Student: The target is an X8 domain-containing protein from Liliopsida: MASHAGRLLLLLALAAALAGRSEGAWCVCRPDLPDATLQRTLDYACGSAADCKPIQRNAACFAPDTVKAHCSYAVNSYYQRSGQNPLACVFSSTAVISSTDPSTNGCKYPATPRIVEH

The starting nanobody is: QVQLQESGGGLVQAGGSLRLSCAASGSSSITIVMGWYRQAPGKQRELLASITGNGNTEYADSVKDRFTISRDNAKNTVYLQINSLKPEDTAVYYCNSLTLSSGEEAHRYWGQGTQVTVSS

Structure prediction before any mutation:
């Protein structure tokens, strides 16, 4: 039997959906860490599963040209391609899951994972 | 195309141990995360452990003290050490991989499974 608290949480989630609010999840780099640390995270993500073409020079997400911004884009690309697996947002404790869309004008972060099942 | 090959299952006495292996093969692939699952007859498949390409691990609470996932990147192989086995651990154990192939999409692959049977 579902608990009263469990039913209440389900009802609140349904009400949020009916109100049209987004429940998206993103992975972003911790802004309190040094650039050298975040650069290693950025390099790992881009060398692995992230699509880092959008943060290259002259691409839509290049600005702002900071390690923090590029790191966040890269870890999020990696995370979304993982199907939002929580382990895919750890990055040696340099990234965190966010419920706030980090997109800006001109730079859209992925939020819809696509996995081909075999 | 990625192929996953499990091995290491079998019959073992309660209290015993096994090491399961999952070898990944295929061209042009980057592994994002690999995991071990199990499914007993009449039950839902359950995630036991996961490991990412850079070595981060996570375990289900039910097996946290007894199971260890590890990775040999040179062999592109993931292991699951399963200790202190109990009859309720009897199940088919599956390896799962989420990988990038030559395209931009992530692909999820499953192995065929390996039977683990724990006798009392």
């Amino acid at each position: 039997m579902a608990s009263h608290a469990g039913r209440l949480l389900l009802l609140l989630a349904l009400a949020a959906a009916l109100a049209g609010r987004s429940e998206g999840a993103w992975c972003v780099c911790r802004p309190d860490l040094p650039d050298a640390t975040l650069q290693r995270t950025l390099d790992y993500a881009c060398g692995s599963a992230a699509d880092c073409k959008p943060i290259q020079r002259n691409a839509a997400c290049f600005a702002p040209d900071t390690v923090k911004a590029h790191c966040s884009y890269a870890v999020n690309s990696y995370y979304q391609r993982s199907g939002q697996n929580p382990l895919a947002c750890v990055f040696s404790s340099t990234a965190v899951i966010s419920s706030t869309d980090p997109s800006t004008n001109g730079c859209k972060y992925p939020a819809t994972p696509r996995i081909v099942e075999h | 195309q990625v192929q996953l090959q499990e091995s290491g299952g079998g019959l073992v006495q309660a209290g015993g141990s096994l090491r399961l292996s999952c070898a990944a093969s295929g061209s042009s692939s980057i592994t994002i995360v690999m995991g071990w699952y199990r499914q007993a007859p009449g039950k839902q498949r359950e995630l036991l452990a996961s490991i990412t390409g850079n070595g981060n691990t996570e375990y289900a609470d039910s097996v946290k003290d007894r199971f260890t996932i590890s990775r040999d990147n040179a062999k592109n192989t993931v292991y699951l050490q399963i200790n202190s086995l109990k009859p309720e651990d009897t199940a088919v154990y599956y390896c799962n991989s989420l990988t990038l192939s030559s395209g931009e999409e992530a692909h999820r692959y499953w192995g065929q499974g390996t039977q683990v049977t724990v006798s009392s």

How does it sit?

Tutor: Every structure and effect here is a computer prediction, with nothing measured. Numbering runs sequentially along each chain, without an antibody scheme. The binder's CDR3 lies alongside the target's R114 to H118, pairing backbones through A106 and R108. In CDR1, I32 rests against target A49, Y78 and S82, while CDR2 reaches target Y44 and L87. This design is our first reference.

Student: Do the binder edits S50F, H107S and R108F reduce its affinity for the target?

Tutor: Yes, they are predicted to reduce it. In the reference, S50 touches target L87, H107 hydrogen-bonds to H118, and R108 forms a salt bridge with E117. The variant has no reliable placement, so its contacts are unknown and no single edit can be blamed.

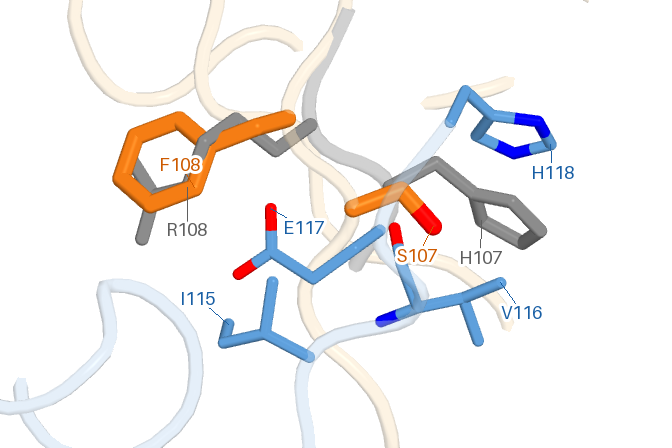
R108F and H107S overlaid on the earlier pose near target I115 to H118, with old side chains gray, new ones orange and target residues blue. These views use one predicted model apiece and draw its polar contacts as dashes; the discussion ignores those that don't recur across predictions.

Student: Might Y109W make this a weaker binder?

Tutor: Not weaker, just about equivalent in the prediction. Either aromatic ring lies against target H118, so the larger one seems to add little. Elsewhere, a hydrogen bond to target Y44 passes from binder N54 to N56. We keep the reference.

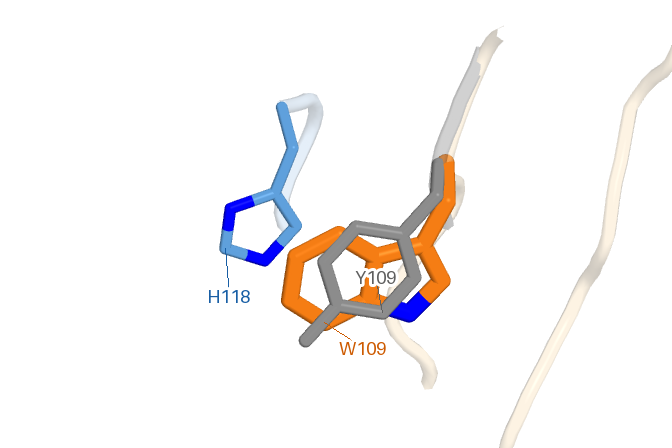
Y109W beside target H118, with the old binder overlaid on the new pose.

Student: What is your best estimate for I32L with G103D?

Tutor: They roughly preserve binding, by this estimate. I32 sits among target A49, Y78 and S82, while G103 has no stable partner. The variant's pose is too uncertain to explain the tie, and neither edit is kept.

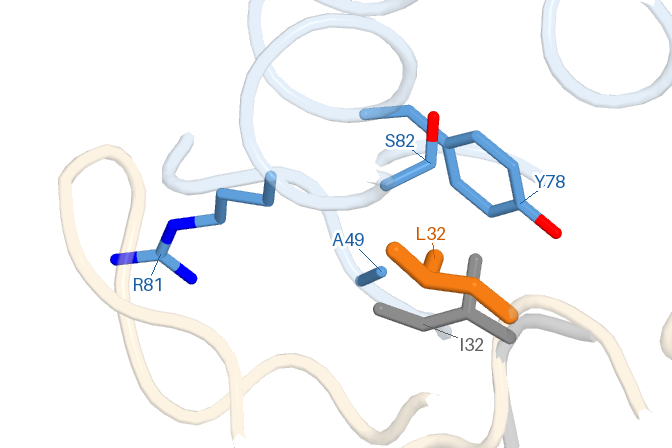
I32L overlaid on the earlier pose near target A49, Y78, R81 and S82.

Student: Do M34E, T52F and A106S reduce affinity?

Tutor: No, they raise predicted affinity greatly. T52 only grazes target L87, whereas F52 reaches Y78 and A88, plausibly burying more nonpolar surface. S106 retains the backbone bond to target V116, and position 34 has no lasting contact before or after. Binder L47 also gains target P86, and S50 bonds to N85. The phenylalanine is a tempting explanation, but the edits arrive together. All three enter the new reference.

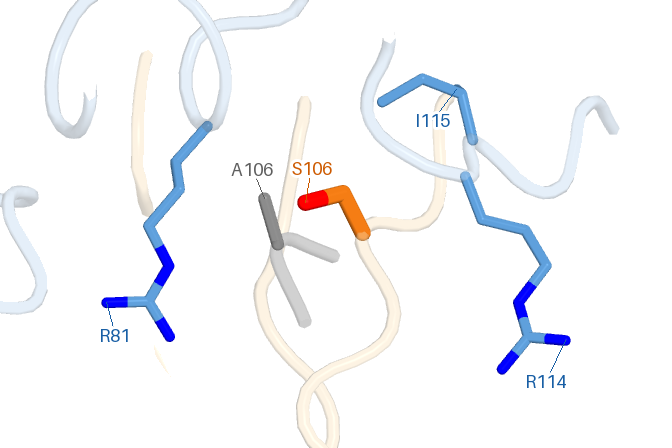
A106S near target R81, R114 and I115.

Student: I wonder whether E104R, R108F and Y109H make it a weaker binder.

Tutor: Yes, a far weaker one as modelled, with no dependable pose. E104 has no steady partner in the reference, and Y109 touches target H118. Phenylalanine at 108 cannot reproduce arginine's salt bridge to target E117. Both variants carrying it fare worse, though neither isolates it.

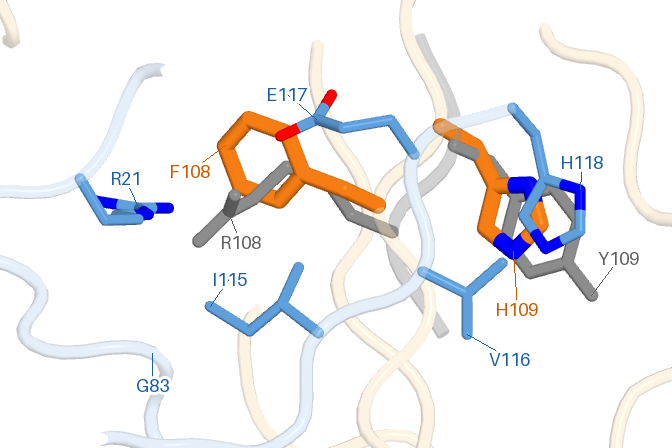
R108F and Y109H near target R21, G83 and I115 to H118.

Student: Does L98I strengthen, weaken or preserve binding?

Tutor: It strengthens it, by this estimate, and is carried forward. Leucine touches target S82 and I115, isoleucine only S82. However, binder I32 regains target A49, and E104 forms salt bridges with K53 and R81, while N56 leaves Y44. Branching nearer the backbone may settle CDR3 into a more favorable position.

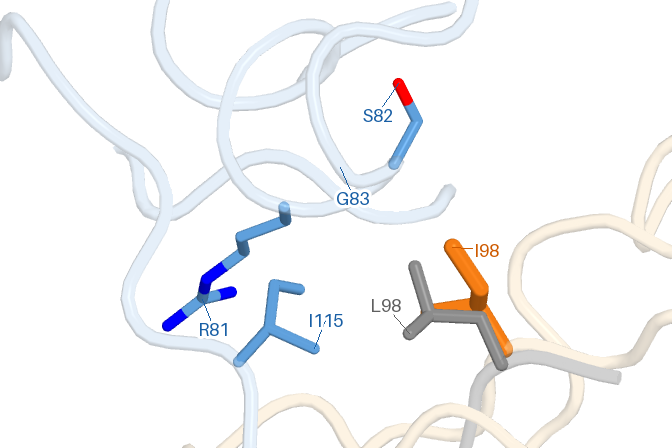
L98I near target R81, S82, G83 and I115.

Student: Does E104R on its own reduce affinity?

Tutor: No, predicted affinity stays about as it is. The glutamate bridges to target K53 and R81 but lies near the like-charged D51. Arginine gives up both bridges and faces the positive R81. Perhaps attraction and repulsion partly cancel in this mixed patch, making the bridges worth less than they look. E104 stays.

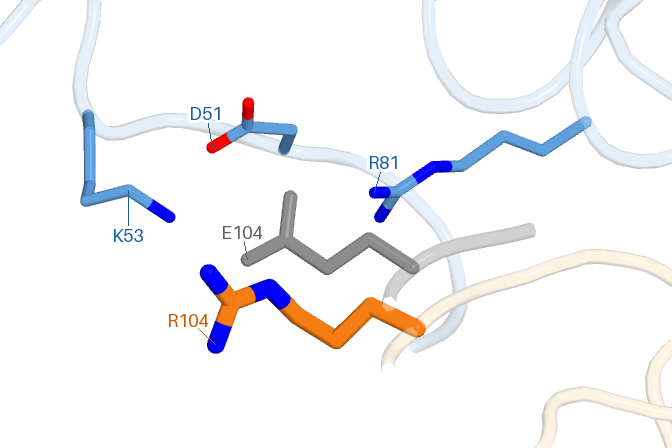
E104R near target D51, K53 and R81.

Student: Would E58W, Y59L and S106E make a weaker binder?

Tutor: Yes, much weaker in the prediction. In the reference, E58 lies against target L87 and V90, Y59 brushes L87, and S106 hydrogen-bonds to the backbone of R81. Glutamate cannot donate that bond, and tryptophan may crowd position 58, but without a trustworthy pose these remain guesses.

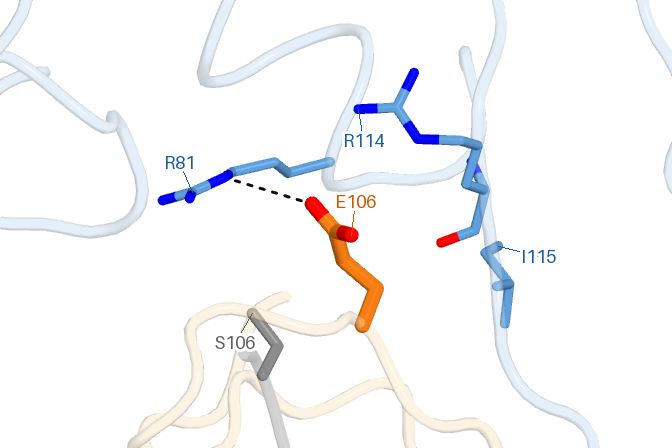
S106E near target R81, R114 and I115.

Student: How do you estimate I32L alone affects binding?

Tutor: It weakens it, by this estimate. Isoleucine touches target A49, R81 and S82, whereas leucine keeps only R81, and binder E104 loses its bridge to R81. The two side chains are the same size, so shape probably matters. The earlier tie involved another reference, a second edit and an uncertain pose.

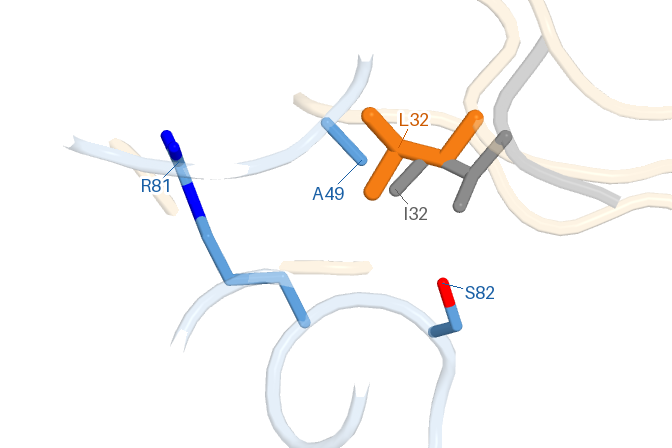
I32L near target A49, R81 and S82.

Student: Do Y59N and R108Q reduce affinity?

Tutor: No, they are predicted to raise it, and this variant becomes the reference. Q108 keeps the backbone bonds to target V116 and H118, gives up I115, and replaces the salt bridge to E117 with a hydrogen bond. A positive charge therefore seems unnecessary there. Position 59 only skims target L87 either way, so the contacts do not explain the gain.

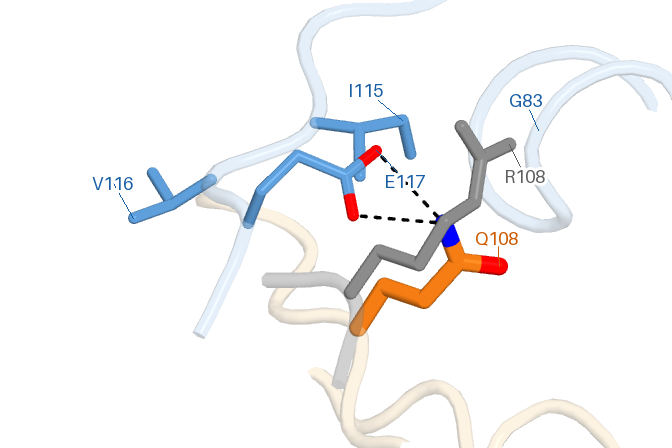
R108Q near target G83, I115, V116 and E117.

Student: Could you tell me whether I32M makes it a weaker binder?

Tutor: Yes, weaker as computed. Methionine retains target A49 and R81 but loses S82 and Y78, including the backbone hydrogen bond to Y78. Binder F52 also slips off target L87, and new contacts from N56 and S106 apparently do not compensate. The stiffer isoleucine seems to suit this helical surface better.

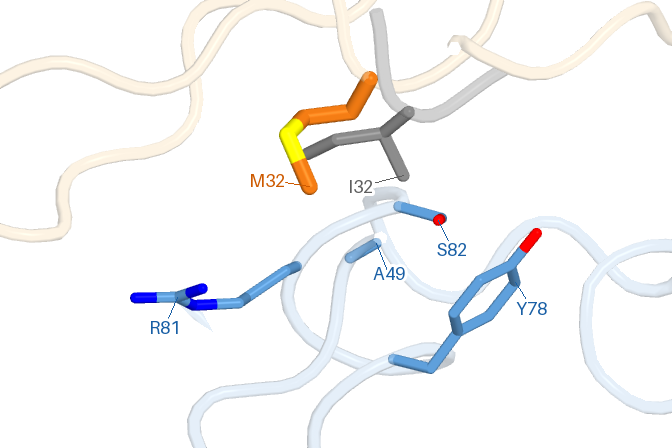
I32M near target A49, Y78, R81 and S82.

Student: What is your estimate for I32M combined with N59Y?

Tutor: It weakens binding greatly, by this estimate. M32 again holds only target A49 and R81, and F52 again loses L87. The drop exceeds that of I32M alone, suggesting that asparagine is preferable at 59, at least alongside M32. Both residues at 59 merely graze target L87, leaving the reason unclear.

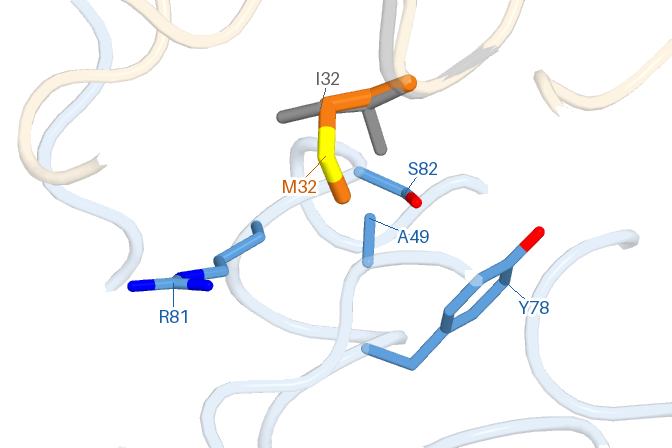
I32M near target A49, Y78, R81 and S82, with the old binder overlaid on the new pose.

Student: Do S106R and Y109L reduce affinity?

Tutor: Yes, predicted affinity falls sharply. R106 spreads over target R81, P113 and I115 and keeps its backbone bond to V116, but serine's bond to the R81 backbone is gone. L109 still meets target H118. Binder I32 loses target A49, and I98 loses S82. A bulky positive residue beside R81 may shift the binder, though the leucine could contribute too.

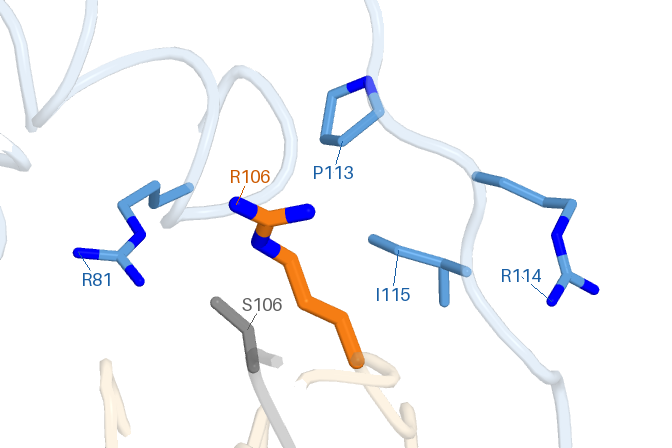
S106R near target R81, P113, R114 and I115.

Student: I was wondering whether S50T, N54S and E58D make a weaker binder.

Tutor: Yes, far weaker as modelled, although each edit is conservative. T50 keeps target N85 and L87, and S54 stays against Y44, even adding a hydrogen bond. The shorter D58 retains L87 but no longer reaches V90. Reach may matter there, but that loss hardly explains so large a drop.

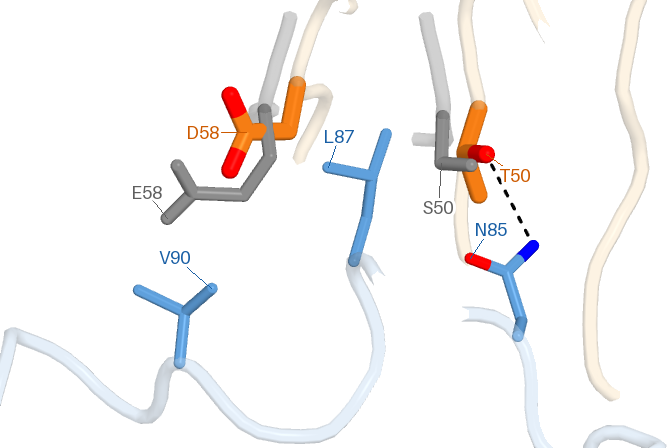
S50T and E58D near target N85, L87 and V90.

Student: Do V33K and L100F strengthen, weaken or preserve binding?

Tutor: They weaken it considerably, by this estimate. V33 sits against target S82, and L100 against A49 and R81. A charged lysine and a broad ring may fit poorly where compact nonpolar residues meet the target, but the variant's placement is too doubtful to tell which matters.

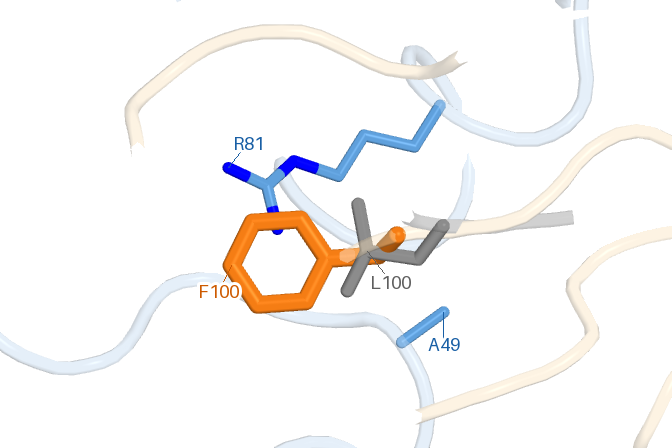
L100F near target A49 and R81.

Student: Do I32L, E105L and Q108S reduce affinity?

Tutor: Yes, the predicted reduction is large. L32 keeps target A49 and R81 but loses Y78 and S82. L105 touches R114 as well as V116, and S108 preserves glutamine's contacts, including the hydrogen bond to E117. Leucine at 32 is a suspect, having hurt on its own, but the other edits may share the blame.

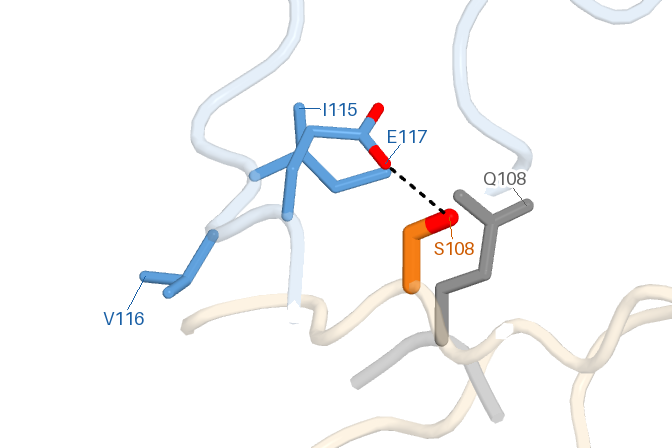
Q108S near target I115, V116 and E117.

Student: Which design comes out best overall?

Tutor: The one carrying M34E, T52F, Y59N, L98I, A106S and R108Q. It has a confidently modelled interface and is predicted to bind far better than the start.

Its sequence is: QVQLQESGGGLVQAGGSLRLSCAASGSSSITIVEGWYRQAPGKQRELLASIFGNGNTENADSVKDRFTISRDNAKNTVYLQINSLKPEDTAVYYCNSITLSSGEESHQYWGQGTQVTVSS

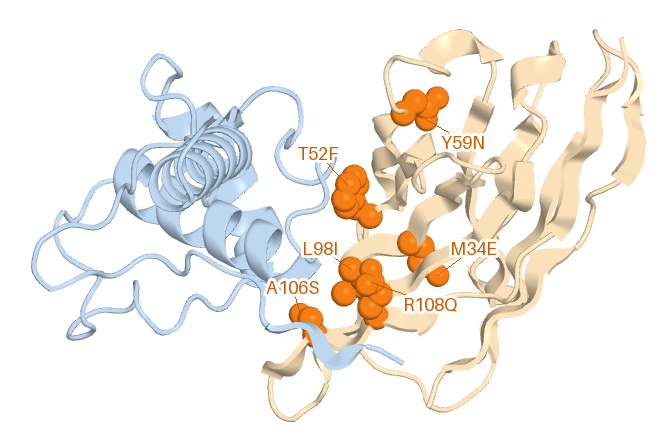
The final complex, with the target pale blue, the binder pale orange and side chains that differ from the start as orange spheres.

Student: So what does this target want from a binder?

Tutor: The predictions favor compact, branched nonpolar side chains against the target's helical face around Y78, R81 and S82. The clearest cases, backed by single edits, are isoleucine at binder positions 32 and 98, with V33 and L100 alongside.

They also favor CDR3 backbone pairing with target V116 and H118, with a small serine at 106 bonding to the R81 backbone and a polar residue such as glutamine at 108 meeting E117. Around target L87, the favored design places L47, S50, F52 and E58, with asparagine at 59. These preferences are less certain, since none of these residues is tested entirely alone. The charge at 104 and the choice of tyrosine or tryptophan at 109 seem to matter little.

Avoid leucine or methionine at 32. Be wary of phenylalanine at 108, long charged residues at 106, added bulk at 33 or 100, and reshaping at 50 or 58, all of which appear only in combinations predicted to bind more weakly.